The target was a bacterial EthD family reductase.

Target sequence: MIKVSVLYPKGENITFDTDYYCNKHIPLAKARFGSTCKKVEVEAGIGEEAPYIAVGNLYFESVEAFQFAFAQHEAELMGDVVNYTNATPVVQMSKVLIS

Starting antibody Fv, numbered sequentially along each chain: VH: EVHLLESGGNLVQPGGSLRLSCAASGFPIGLFVISWVRQAPGKGLEWVSGVNGFTGEKDYADAVKGRFTITRDNSKNTLYLQMNSLRAEDTAIYYCAKSKASGGHYYMDSWGQGTLVTVSS VL: DIQMTQSPSSLSASVGDRVTITCQASQDIDDNLAWYQQKPGKAPELRIYDATSLHTGVPSRFSGSGSGTDFTFTISSLQPEDIATYYCQQDDKLPPTFGPGTKVDIK

All structures and binding outcomes were computed predictions rather than measurements.

## Variant 1: heavy P28→V

In the heavy P28→V variant, predicted recognition of the target was far poorer than in the starting design. Heavy P28, in CDR-H1, had rested against target M78, P89 and V91, a nonpolar patch suited to its compact ring. The variant could not be placed reliably on the target, so the cause of the loss remained uncertain. The starting design stayed the running best.

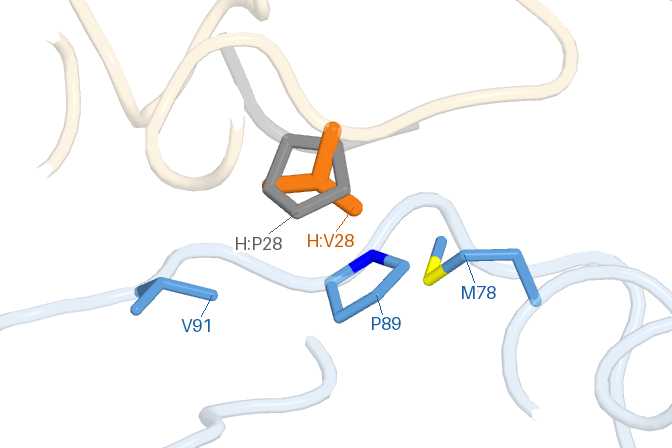
Heavy P28→V near target M78, P89 and V91, with the old side chain gray, the new one orange and target residues blue. These views use one predicted model apiece and draw its polar contacts as dashes; the text follows the consensus of the predictions, so the two can differ.

## Variant 2: heavy F32→Y

Once heavy F32→Y was introduced, the modeled interaction persisted essentially unaltered. In CDR-H1, phenylalanine had contacted target F70 and E74, whereas tyrosine lay against E74 and hydrogen-bonded to it. Target E74 also lost an unfavorable neighbor, the acidic heavy D109, and its hydrogen bond to the heavy A101 backbone. Gains and losses may have canceled, and the substitution was not kept.

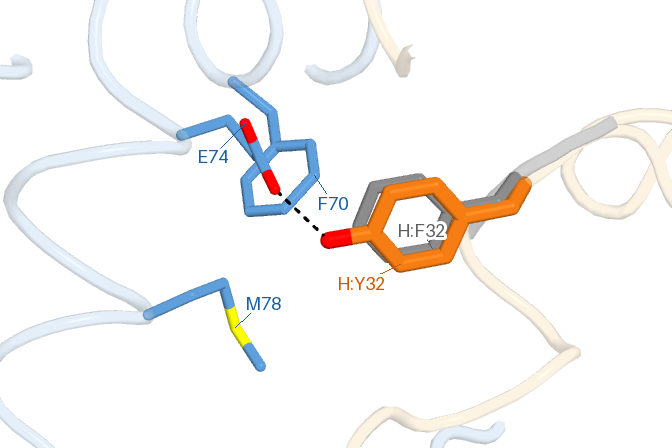
Heavy F32→Y near target F70, E74 and M78.

## Variant 3: heavy G26→Q/F27→T/P28→V

Judged against the running best, heavy G26→Q/F27→T/P28→V conferred diminished predicted binding. The backbone hydrogen bond from heavy position 26 to target T88 disappeared, although heavy N77 now met T88. Heavy T27 remained peripheral, and heavy V28 reached the same patch as proline had. The lost bond may have mattered, but the individual effects were unresolved, and all three substitutions were dropped.

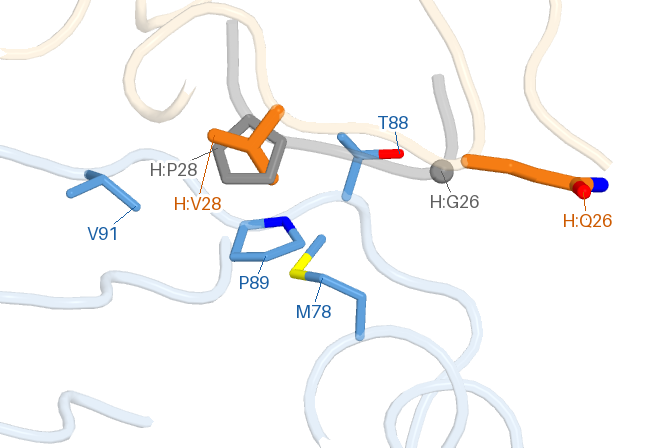
Heavy G26→Q/P28→V near target M78, T88, P89 and V91.

## Variant 4: heavy F54→I

The complex bearing heavy F54→I was predicted to be tighter than with the running best. At this CDR-H2 position, isoleucine retained contact with target F66, Q67 and M93 but gave up V63. Elsewhere, heavy F32 reached target M78, and heavy D109 no longer lay near the like charge of target E74. The smaller, branched side chain may have let the binder settle more favorably. This variant became the running best.

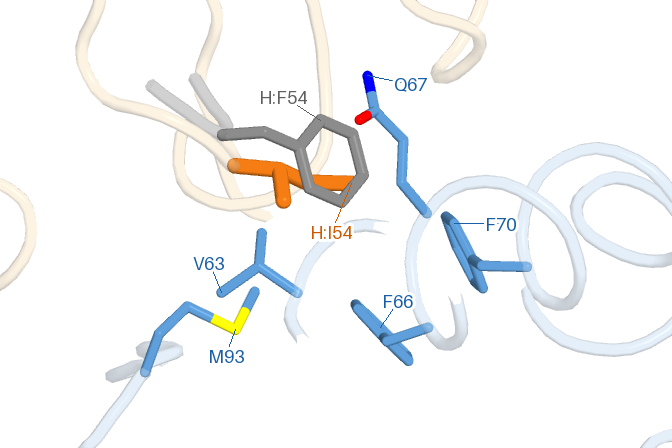
Heavy F54→I near target V63, F66, Q67, F70 and M93.

## Variant 5: heavy F32→Y alongside I54

According to the structural model, heavy F32→Y increased binding in this background. Tyrosine again hydrogen-bonded to target E74, relinquishing F70 and M78, while heavy N74 gained a hydrogen bond to the target V91 backbone. Unlike in variant 2, no existing hydrogen bond was sacrificed, which may explain why the same substitution now helped. It was carried forward.

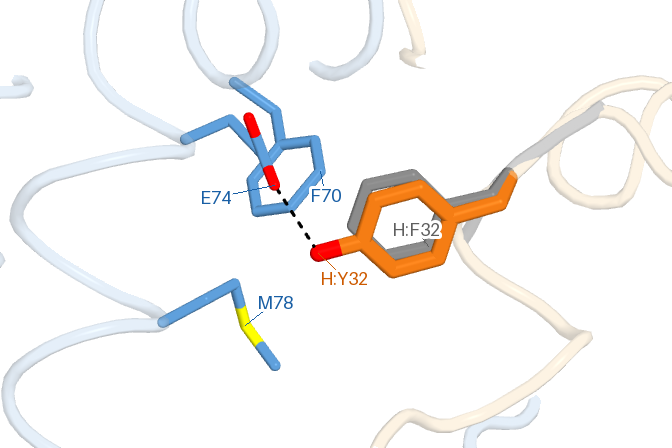
Heavy F32→Y beside target F70, E74 and M78.

## Variant 6: heavy G26→R/S102→W/G103→P

When heavy G26→R/S102→W/G103→P was modeled, it appeared to enhance binding. Heavy R26 preserved the backbone hydrogen bond to target T88 and added one to the N86 backbone. In CDR-H3, heavy S102 had only grazed target A71, whereas the broad tryptophan ring covered the helical residues F70, A71 and E74. Heavy P103 brushed target Q67, where glycine had made no stable contact.

Heavy K100 also formed a salt bridge with target E74, and the heavy A101 backbone hydrogen-bonded to target Q67. This comparison could not apportion credit, and all three substitutions entered the running best.

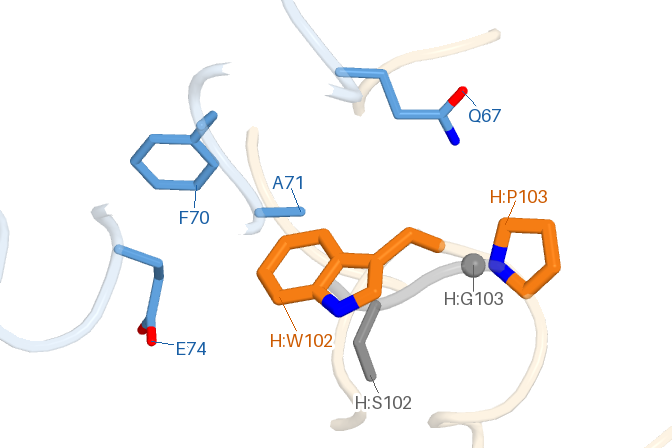
Heavy S102→W/G103→P near target Q67, F70, A71 and E74.

## Variant 7: heavy I54→V

In the heavy I54→V variant, predicted recognition was poorer. Both side chains met target F66, Q67 and M93, so the contacts alone did not explain the difference. Valine, one carbon smaller, may have filled the site less completely. Isoleucine was retained.

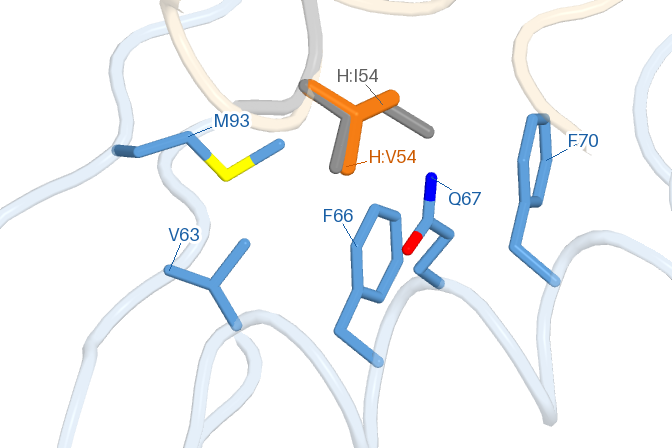
Heavy I54→V near target V63, F66, Q67, F70 and M93.

## Variant 8: heavy W102→A

Once heavy W102→A was introduced, the computed interaction weakened. Packing against target F70, A71 and E74 gave way to glancing contact with Q67 and A71. This isolated substitution suggested that the large ring contributed in its own right, probably by burying helix surface beyond the reach of a methyl group. Tryptophan stayed.

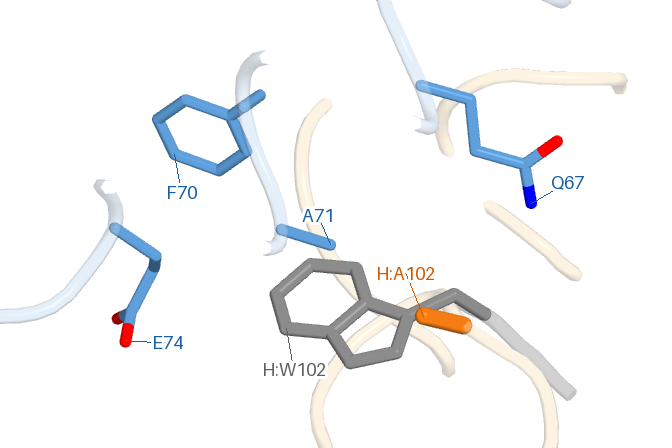
Heavy W102→A near target Q67, F70, A71 and E74.

## Variant 9: heavy G30→K

Judged against the running best, heavy G30→K conferred diminished predicted binding. The CDR-H1 glycine had scarcely reached target V91 and M93. Lysine lay against both, but heavy I54 lost target F66. A long, charged side chain may have suited these nonpolar strand residues poorly and disturbed neighboring packing. Glycine was kept.

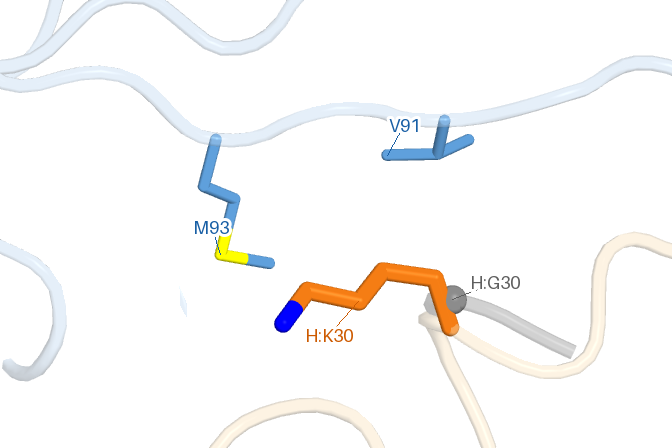
Heavy G30→K near target V91 and M93.

## Variant 10: heavy P28→F/N52→L/A101→R

The complex bearing heavy P28→F/N52→L/A101→R was predicted to be far looser. Previously, heavy P28 had occupied the patch of target M78, P89 and V91, heavy N52 had skimmed target Q67, and the heavy A101 backbone had bonded to Q67. No dependable binding geometry emerged for the variant. Added bulk may have crowded the interface, but no single substitution could be blamed, and none was kept.

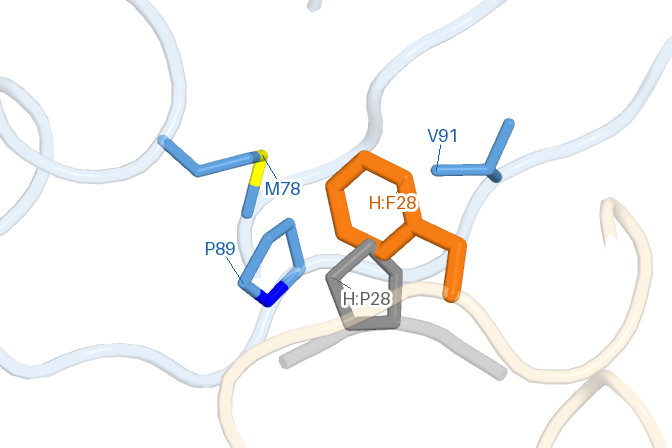
Heavy P28→F near target M78, P89 and V91.

## Variant 11: heavy T55→H

According to the structural model, heavy T55→H greatly decreased binding. The CDR-H2 threonine had lightly touched target V63 and Q67, while histidine found no consistent partner. CDR-H3 lost the heavy K100 salt bridge, the heavy A101 hydrogen bond and the contact of heavy W102 with target F70. Heavy R26, Y32 and I54 gained contacts, suggesting that the binder had shifted at the expense of CDR-H3. Threonine was retained.

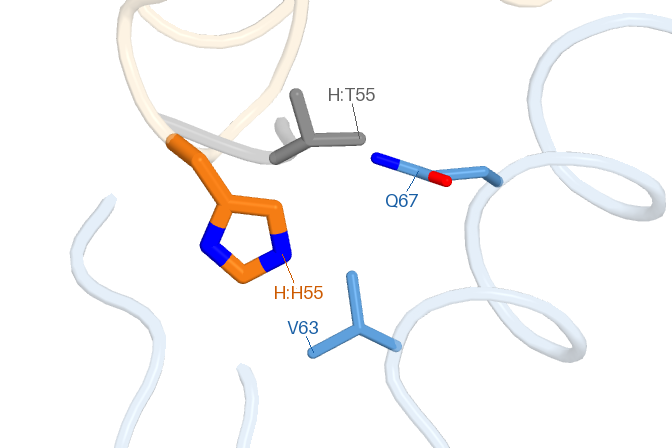
Heavy T55→H near target V63 and Q67.

## Variant 12: heavy I54→F

When the reversion heavy I54→F was modeled, it appeared to impair binding. Phenylalanine added target F70 to the partners of isoleucine, and heavy R26 and Y32 also gained contacts. However, heavy W102 exchanged target F70 and E74 for F68. As in variant 4, the aromatic ring touched more residues yet seemed to seat the binder less well. Isoleucine stayed.

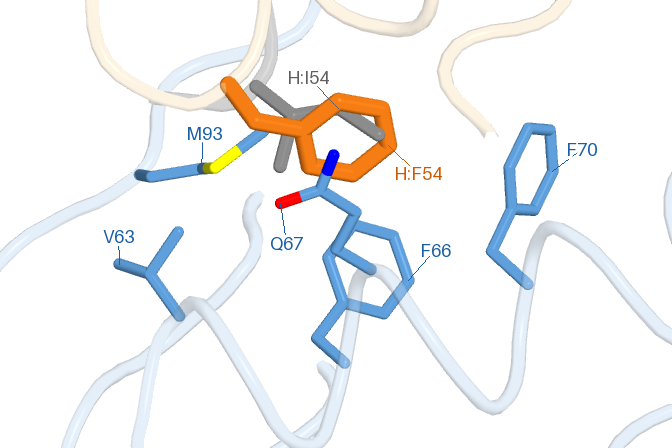
Heavy I54→F near target V63, F66, Q67, F70 and M93.

## Variant 13: heavy G30→I

In the heavy G30→I variant, predicted recognition was far poorer. Isoleucine pressed against target V91 and M93, which glycine had only skirted, and heavy W102 lost target F70. Since both a charged and a nonpolar replacement fared worse, the position probably needed glycine's small size or backbone freedom. The substitution was discarded.

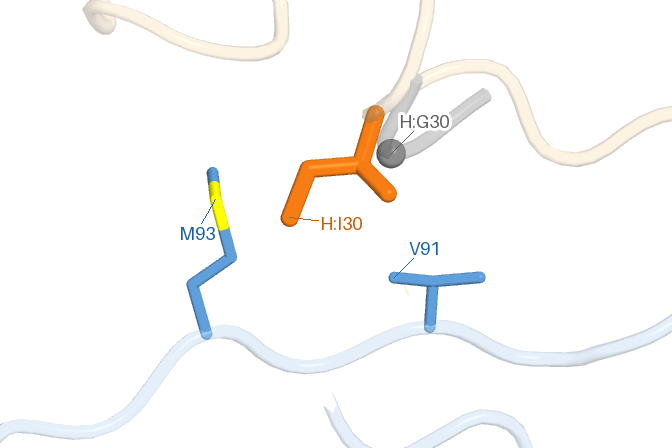
Heavy G30→I near target V91 and M93.

## Variant 14: heavy F27→I

Once heavy F27→I was introduced, the modeled interaction weakened. Either residue made only marginal contact with target T88, but heavy R26 lost its hydrogen bond to the target N86 backbone. Phenylalanine may have supported the shape of CDR-H1, a reading compatible with variant 3, and it was retained.

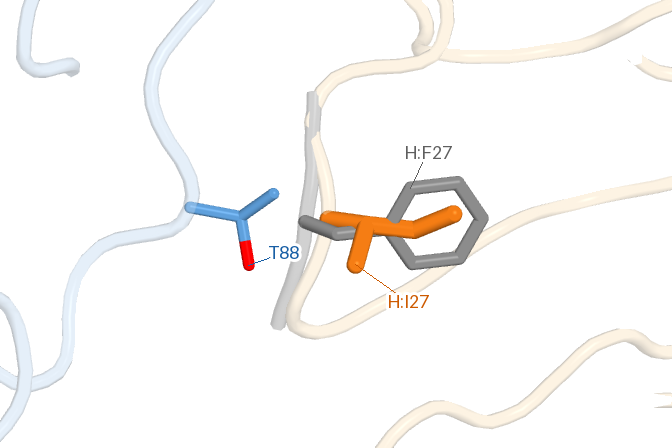
Heavy F27→I near target T88.

## Variant 15: heavy N52→D

Judged against the running best, heavy N52→D conferred sharply diminished predicted binding. Aspartate hydrogen-bonded to target Q67, which the CDR-H2 asparagine had merely grazed. Meanwhile, heavy A101 lost its bond to target Q67, heavy R26 its bond to target N86, and heavy W102 its contact with target F70. The carboxylate may have competed for Q67 and unsettled the wider interface. Asparagine was kept.

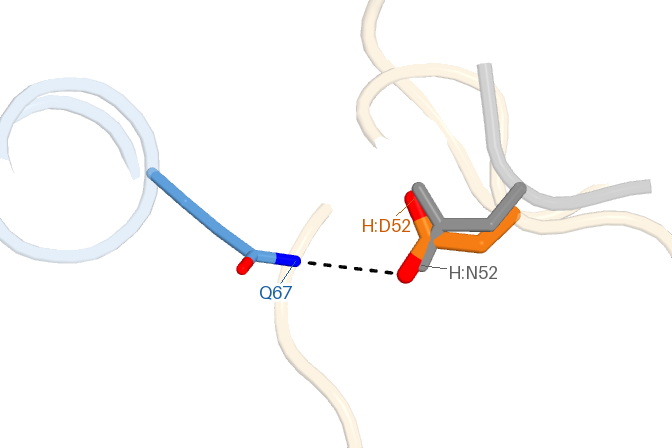
Heavy N52→D near target Q67.

## Variant 16: heavy Y32→F

The complex bearing heavy Y32→F was predicted to be far looser. The ring still lay against target E74, but the hydrogen bond vanished with the hydroxyl, and heavy W102 lost target F70 and E74. In this background, tyrosine may have held E74 in position for the tryptophan. The running best was unchanged.

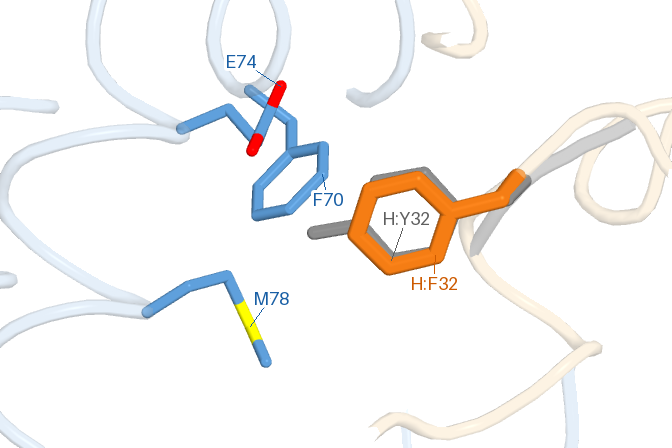
Heavy Y32→F near target F70, E74 and M78.

## Variant 17: heavy R26→G/I54→F/W102→S

According to the structural model, heavy R26→G/I54→F/W102→S greatly decreased binding. Heavy G26 lacked the hydrogen bonds to target N86 and T88, and heavy S102 only brushed target A71. The heavy K100 salt bridge and heavy A101 hydrogen bond also disappeared. New packing by heavy F54, A101 and P103 apparently did not compensate. The result agreed with variants 8 and 12 but did not isolate the role of heavy R26. The reversions were not kept.

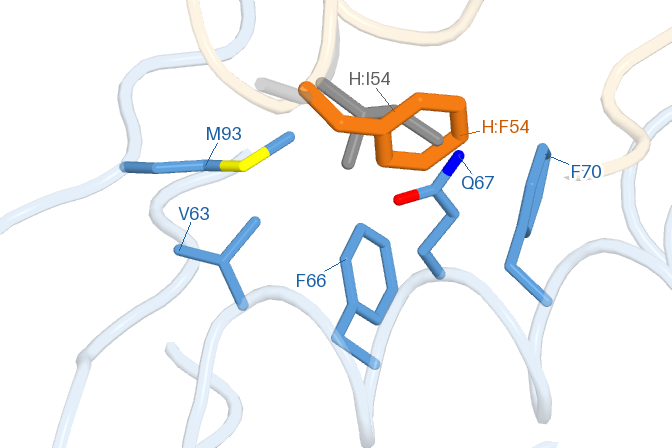
Heavy I54→F beside target V63, F66, Q67, F70 and M93.

## Final design and target preferences

The best design was variant 6, which carried heavy G26→R/F32→Y/F54→I/S102→W/G103→P. It was predicted to bind far better than the starting design, with a confidently modeled interface.

Final sequence: VH: EVHLLESGGNLVQPGGSLRLSCAASRFPIGLYVISWVRQAPGKGLEWVSGVNGITGEKDYADAVKGRFTITRDNSKNTLYLQMNSLRAEDTAIYYCAKSKAWPGHYYMDSWGQGTLVTVSS VL: DIQMTQSPSSLSASVGDRVTITCQASQDIDDNLAWYQQKPGKAPELRIYDATSLHTGVPSRFSGSGSGTDFTFTISSLQPEDIATYYCQQDDKLPPTFGPGTKVDIK

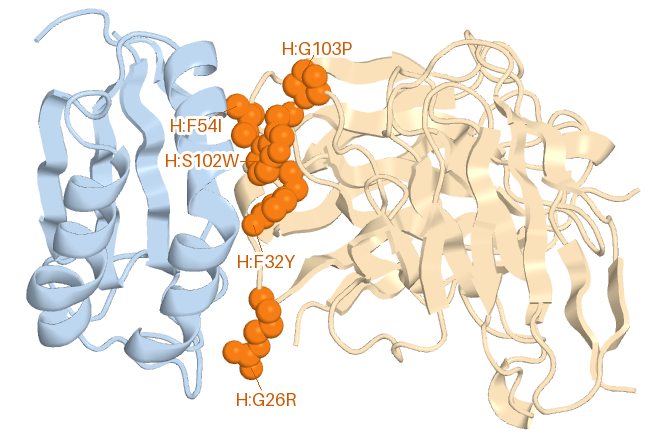
The final complex, with the target pale blue, the binder pale orange and side chains that differ from the start as orange spheres.

The predictions favored an interface carried by the three heavy-chain CDRs, with nonpolar side chains of well-matched size. Heavy P28 fitted target M78, P89 and V91, and heavy L31, never varied, lay against target F66, F70 and V91. At heavy position 54, isoleucine suited target F66, Q67 and M93 better than valine or phenylalanine. Heavy position 102 favored a large aromatic ring across target F70, A71 and E74.

The preferred polar contacts centered on target E74, which took a hydroxyl donor from heavy Y32 and a positive charge from heavy K100. The heavy A101 backbone engaged target Q67, and heavy R26 bonded to the target loop at N86 and T88.

The predictions disfavored replacing heavy P28 or F27, adding bulk at heavy G30 or T55, and placing an acid at heavy position 52. New local contacts were often a poor trade when they came with losses elsewhere, especially around heavy W102.